The target is a DUF4625 domain-containing protein from Bacteroidota, possibly a single domain of it.

Target sequence: MKKLLLFIFVLGAVNMACTDRDDDPTAVNIRIKNSSTIQFDEVVVGDEEHLYEDLAQDSFSEYKEYEMAYRYAYIRITSGEESFVLQPIDFVGEEELPFGLYTYDLNLTEEGEVTLEFVID

Starting nanobody, numbered sequentially along the chain: QVQLQESGGGLVQAGGSLRLSCAASGGTSNLLVMAWFRQAPGKAREFAAGIVIRDSGADYEDSVKGRFTISRDNAKNTMYLQMNSLKPEDTAVYYCAATIFGRSVRISRDESYQYWGKGTQVTVSS

Here is the predicted structure of the unmutated complex.
Amino acid sequence: MKKLLLFIFVLGAVNMACTDRDDDPTAVNIRIKNSSTIQFDEVVVGDEEHLYEDLAQDSFSEYKEYEMAYRYAYIRITSGEESFVLQPIDFVGEEELPFGLYTYDLNLTEEGEVTLEFVID
Amino acid sequence: QVQLQESGGGLVQAGGSLRLSCAASGGTSNLLVMAWFRQAPGKAREFAAGIVIRDSGADYEDSVKGRFTISRDNAKNTMYLQMNSLKPEDTAVYYCAATIFGRSVRISRDESYQYWGKGTQVTVSS
Repeated sequence: MKKLLLFIFVLGAVNMACTDRDDDPTAVNIRIKNSSTIQFDEVVVGDEEHLYEDLAQDSFSEYKEYEMAYRYAYIRITSGEESFVLQPIDFVGEEELPFGLYTYDLNLTEEGEVTLEFVID
Repeated sequence: QVQLQESGGGLVQAGGSLRLSCAASGGTSNLLVMAWFRQAPGKAREFAAGIVIRDSGADYEDSVKGRFTISRDNAKNTMYLQMNSLKPEDTAVYYCAATIFGRSVRISRDESYQYWGKGTQVTVSS
């Protein structure tokens, strides 16, 4: 009886430990996820010092270091000949992020509105 | 309240140039994007060019790319459209548009814009 072949699939769950902040004591690290259905050729976060490039749909960028960041930011996305911009008003979510790893998960509505979901990694 | 005033339209022969201006006034500290749209007789209003105030990033509609240049004078709150190599197909009323912080903006889409000028006529003769 070869009934055992179908169920041996349980092993290999990898539990990642949280990043030890002593190994990265001076940085807020932020990456982009492109959750939209289009290519992001460029994503600017805040200003040109934080430029992410060449993000295929459903992919993540590398992390970039920030001296200071928040749960929200100015976002400019360029895809081909199109640009999409989000500028929050006021100090929405004003506490500076502690050192750590974060994702700005970006999407576009059908009408081209930029959405940002903040994720603690 | 942002108010927009266009100027610089007129009659020009094909191959010629014009420079449009859009002066912004009233509540301009939170300007996010300014743009030029145009409307030819019997057609829908269409995007021509737009500029992001924060970083001067500029977008162009394909039919004007390489011929039109959008720019802004930060000190005067004035946006310009330099139009070179004009064609009869460029004949339209040109509208200045703007929006402020707190919105998500697709730069080419007229629904993104809250404030509009009255327009300036550009006529390109054969």

All structures and binding outcomes here are computed predictions, untested by experiment.

The first design makes the change L32Y in the binder's CDR1, where leucine rests against the target's Val85 and Gln87. Predicted binding goes up relative to the starting nanobody. Tyrosine touches the same two residues, while the binder's Ser104 and Val105 gain contacts with target Val85 and its Asp55 and Asp59 each lose one. The larger ring probably fills this surface better. This design becomes the incumbent, the best so far, on which further changes are made.

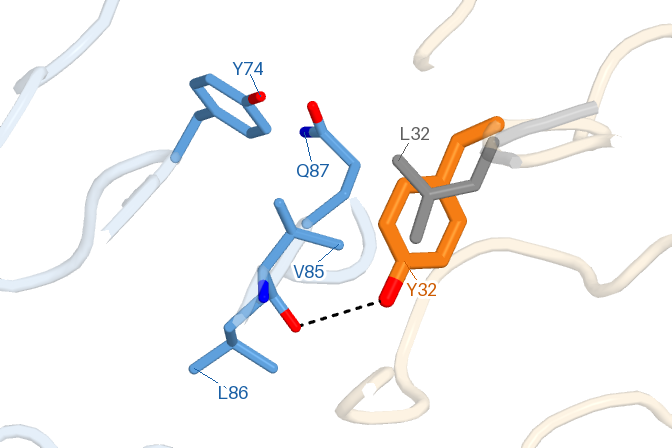
L32Y beside target Tyr74, Val85, Leu86 and Gln87, with the old side chain gray, the new one orange and the target's residues blue. These views use one predicted model apiece and draw its polar contacts as dashes; only those that persist from model to model count as bonds in the text.

Next come F101K, R106K and I107V in CDR3. Phe101 lies against target Gln87, Arg106 pairs with target Glu82 and touches Phe84, and Ile107 contacts target Ser83 and Val85. The modelled interaction keeps about the strength of the incumbent, which stays. Lys101 adds a salt bridge to target Asp90, but Lys106 lacks the one to Glu82, and the shorter Val107 no longer reaches Val85. Gains and losses may cancel.

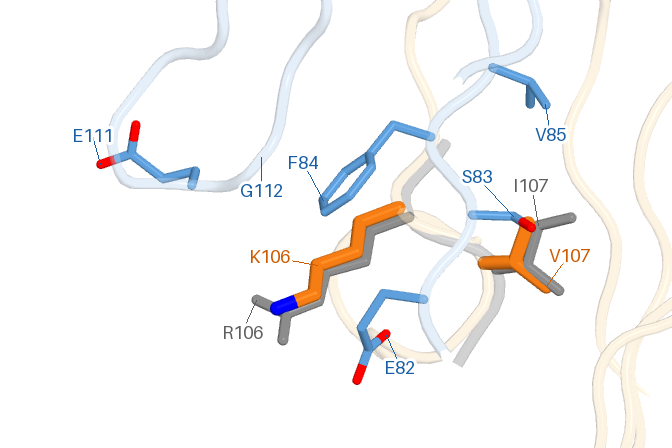
R106K and I107V with target Glu82, Ser83, Phe84 and Val85.

Y32V, D59I and V105F alter all three binding loops. Tyr32 covers target Val85 and Gln87, Asp59 hydrogen-bonds to target Ser83, and Val105 meets target Val85 through both backbone and side chain. Predicted affinity decreases sharply. No reliable bound structure emerges, so the cause is uncertain. Losing a ring, removing a hydrogen bond and crowding a backbone pairing are all candidates.

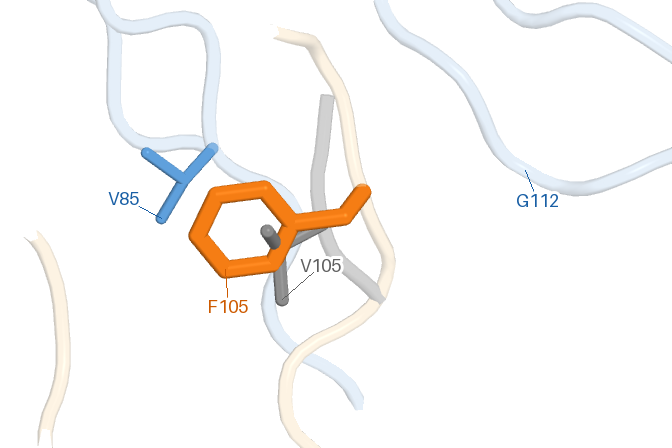
V105F near target Val85 and Gly112.

The following design combines R54G and D55R in CDR2 with R109Q in CDR3. Arg54 hydrogen-bonds to the target's Gly46 backbone and Gln87 and leans on Tyr74. Asp55 bonds to target Tyr74 and Arg76 but sits near the like-charged Glu48, and Arg109 holds target Glu111. Predicted binding is roughly flat, and the incumbent stays. Gly54 makes no lasting contact and Gln109 only grazes Glu111. Arg55, however, takes over all three partners of Arg54 and adds a salt bridge to target Asp47, which suggests that the arginine can do its job from either position.

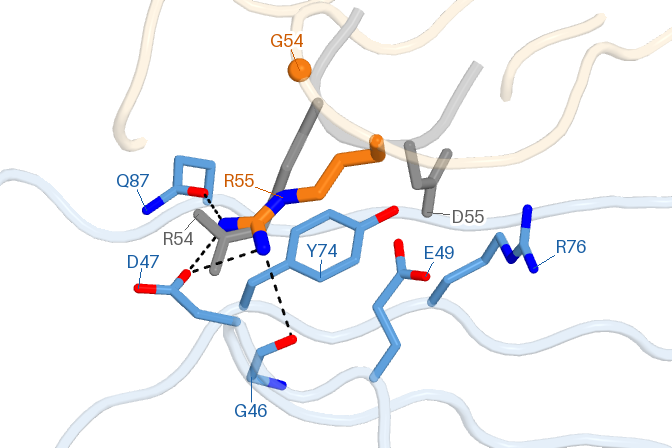
D55R and R54G with target Gly46, Asp47, Tyr74, Arg76 and Gln87.

R54K, D59G and G102R replace the arginine at target Gly46, Tyr74 and Gln87, the aspartate at target Ser83, and a glycine whose backbone bonds to that of target Gln87. The modelled interaction loses much of its strength, and the complex cannot be placed with confidence. Lysine offers fewer hydrogen-bond donors than arginine, and a long side chain at 102 might obstruct the backbone pairing, but neither effect is isolated.

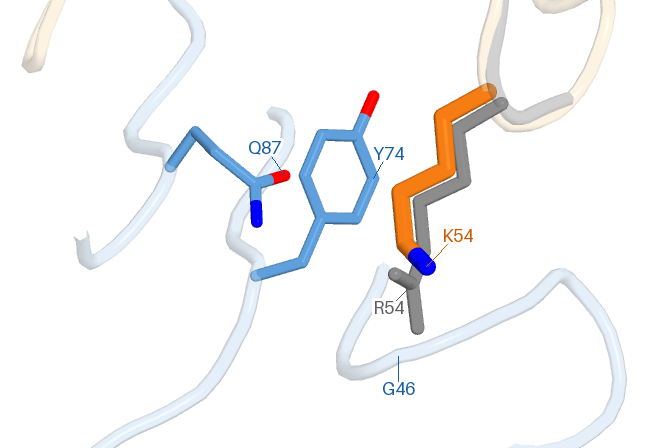
R54K near target Gly46, Tyr74 and Gln87.

R54P changes only the binder's Arg54, with its contacts to target Gly46, Tyr74 and Gln87. Predicted affinity decreases. Proline merely brushes Tyr74 and Gln87, and both hydrogen bonds disappear, as does the salt bridge from framework Lys65 to target Glu81. Proline has no donor and stiffens the loop, and this time no neighboring arginine can step in.

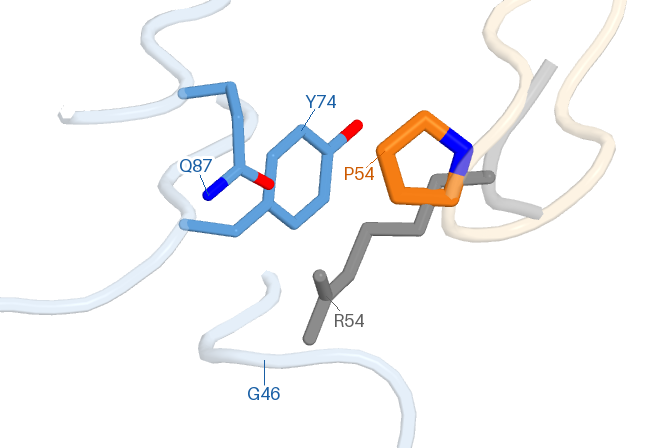
R54P with target Gly46, Tyr74 and Gln87.

R54Q and R109Y replace that same arginine and the one that bonds to the backbone of target Glu111. Predicted binding goes down against the incumbent. Gln54 keeps only a faint contact with target Gln87, and Tyr109 finds no stable partner. Although glutamine can donate hydrogen bonds, it seems too short to span the site at 54. The loss at 109 may also contribute.

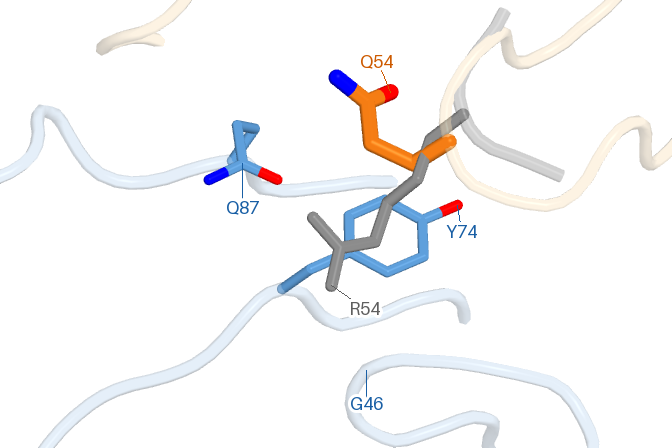
R54Q with target Gly46, Tyr74 and Gln87.

Another design makes D55L, S104G and I107L. Asp55 bonds to target Tyr74 and Arg76, Ser104 to the backbones of target Val85 and Val114, and Ile107 pairs its backbone with target Ser83 while touching Val85. The modelled interaction is far weaker than the incumbent's, with no trustworthy binding geometry. Two polar anchors vanish together, and leucine favors an extended strand less than isoleucine does, so any of the three could be responsible.

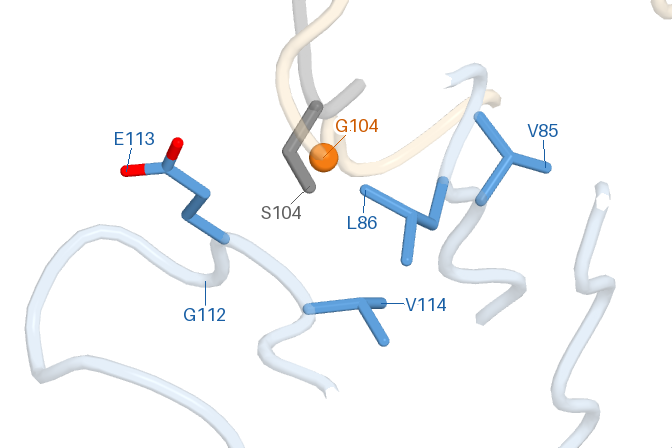
S104G near target Val85, Leu86, Glu113 and Val114.

F101H swaps the CDR3 ring that lies against target Gln87. Predicted affinity decreases. Histidine still touches Gln87, so the contacts do not explain the drop. Unlike the lysine tried here, it forms no salt bridge with target Asp90.

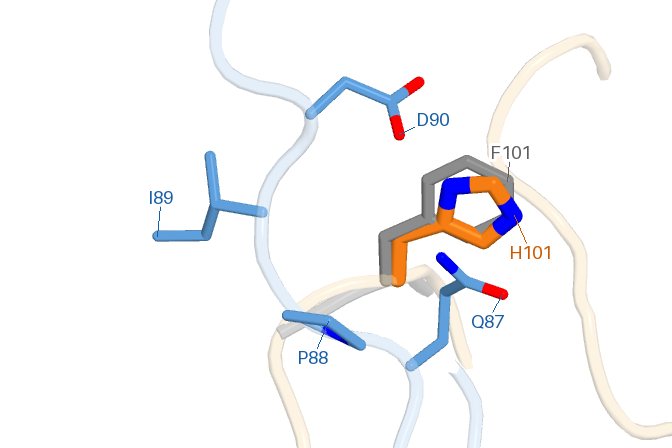
F101H with target Gln87, Pro88, Ile89 and Asp90.

R106K now appears alone, replacing the arginine that pairs with target Glu82 and rests on Phe84. Predicted binding is about level, so the incumbent is kept. Lysine lies along both residues without forming the salt bridge. That charge pair apparently adds little, and the packing of a long side chain may be enough.

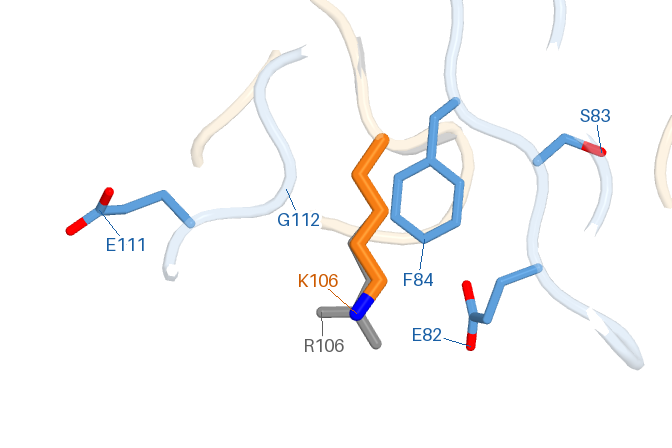
R106K with target Glu82, Ser83 and Phe84.

Y32L, D59E and S104R come together. Tyr32 covers target Val85 and Gln87, Asp59 bonds to target Ser83, and Ser104 links the backbones of target Val85 and Val114. The modelled interaction loses a great deal of strength. Leu32 keeps its partners, and Glu59 bonds to the Ser83 backbone but lies against the target's acidic Glu81 and Glu82. Arg104 touches target Leu86 and retains only the Val114 bond. Undoing the earlier gain at 32, crowding like charges and breaking the serine's link may all contribute.

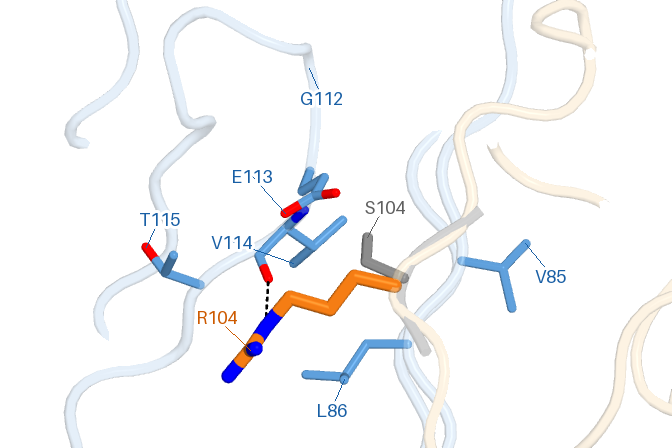
S104R with target Val85, Leu86, Glu113 and Val114.

F101K and R106K return alongside V105A. Phe101 touches target Gln87, Val105 contacts target Val85, and Arg106 engages target Glu82 and Phe84. Predicted affinity increases, and all three changes pass into the new incumbent. Lys101 again reaches target Asp90, Lys106 packs without its salt bridge, and Ala105 keeps the backbone bond to Val85 while giving up the side-chain contact. Since R106K alone is neutral, the benefit probably comes from the Asp90 bridge, the smaller residue at 105, or both. The earlier design with these two lysines had Val105 and Val107, so it cannot settle the matter.

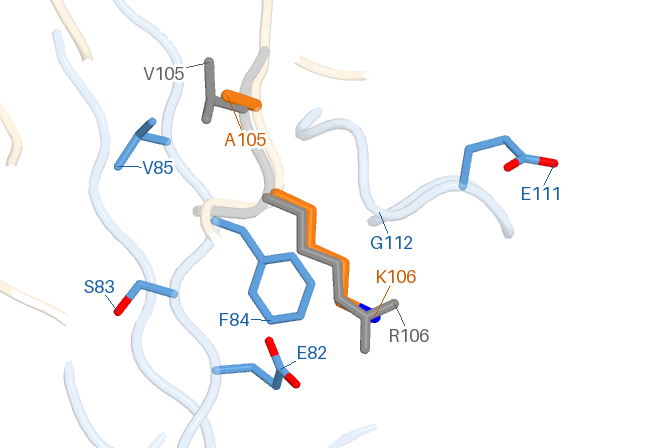
R106K and V105A with target Glu82, Ser83, Phe84 and Val85.

I53S and G57F change two CDR2 residues that have no consistent contact with the target. Predicted binding goes up, and this design becomes the incumbent. Ser53 still has no partner, whereas Phe57 settles against target Arg76 and Ser83. The binder's Asp55 also moves clear of target Glu48. An aromatic face suits the flat, charged end of an arginine, making Phe57 the likelier source of the gain, though Ser53 could help by reshaping the loop.

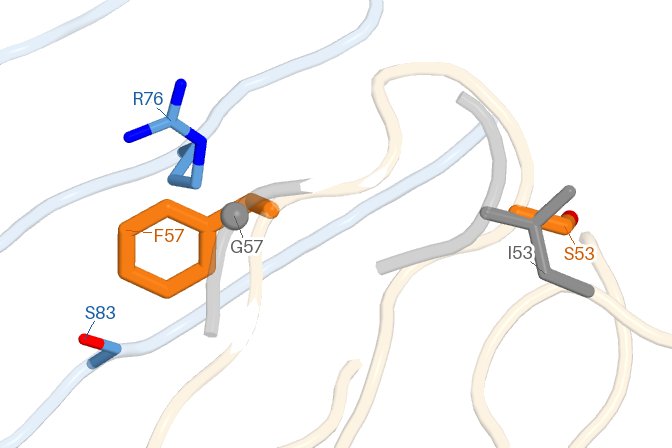
G57F and I53S with target Arg76 and Ser83.

F57Y and S104Q alter the ring on target Arg76 and Ser83 and the serine that bonds to target Val85 and Val114. The modelled interaction loses strength against the incumbent. Tyr57 adds a contact with target Thr78 and a hydrogen bond to Ser83, while Gln104 keeps the Val114 bond but loses the one to Val85. That broken link is a plausible cause, although the tyrosine cannot be ruled out.

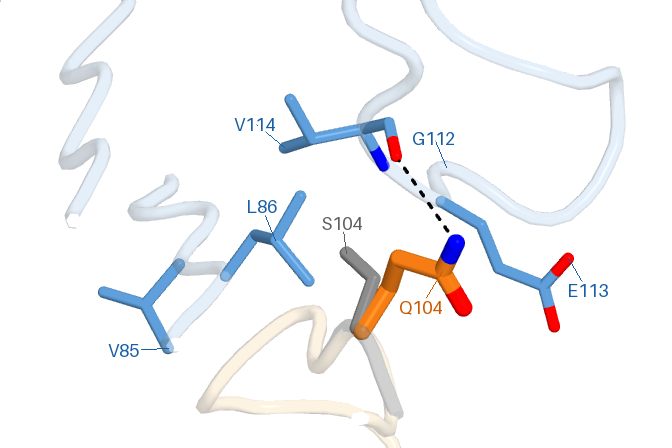
S104Q with target Val85, Leu86, Glu113 and Val114.

Y32F, R54W and S104D replace three hydrogen-bond donors. In the incumbent, Tyr32 bonds to the backbone of target Val85, Arg54 to that of Gly46, and Ser104 to those of Val85 and Val114. Predicted affinity decreases greatly. Phe32 packs broadly without its bond, Trp54 touches only target Gln87, and Asp104 loses the Val85 bond while placing a negative charge beside target Glu113. The bridge from binder Lys101 to target Asp90 also goes. Packing apparently cannot make up for these combined polar losses.

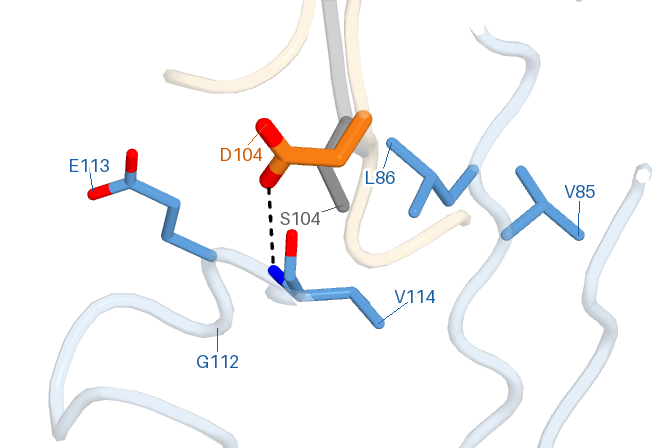
S104D with target Val85, Leu86, Glu113 and Val114.

The best design overall carries L32Y, I53S, G57F, F101K, V105A and R106K. It has a confidently modelled interface and is predicted to bind far better than the starting nanobody.

Final sequence: QVQLQESGGGLVQAGGSLRLSCAASGGTSNLYVMAWFRQAPGKAREFAAGIVSRDSFADYEDSVKGRFTISRDNAKNTMYLQMNSLKPEDTAVYYCAATIKGRSAKISRDESYQYWGKGTQVTVSS

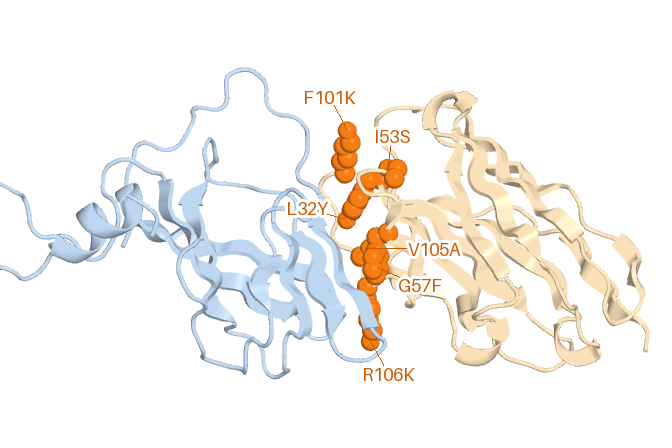
The final complex, with the target pale blue, the binder pale orange and the side chains that differ from the start as orange spheres.

The predictions favor a binder whose CDR3 lies along the target's exposed strand, with Gly102, Ala105 and Ile107 pairing their backbones with target Gln87, Val85 and Ser83. Alanine is enough at binder position 105. At 104 they favor serine, which links target Val85 and Val114. Every replacement there belongs to a poorer design, though none is tested alone.

Around this core, the models prefer tyrosine at binder position 32 over target Val85 and Gln87, and phenylalanine at 57 against target Arg76. They also favor an arginine in CDR2 that reaches target Gly46 and Tyr74, from position 54 or possibly 55. Lysine at 101 can pair with target Asp90, and either lysine or arginine serves at 106 over target Phe84.

The predictions argue against removing the CDR2 arginine without a substitute, and against histidine at 101. More tentatively, since the evidence comes from combined changes, they discourage bulk at 102 and 105, replacing Asp59, and trading hydrogen bonds to the target's backbone for extra packing.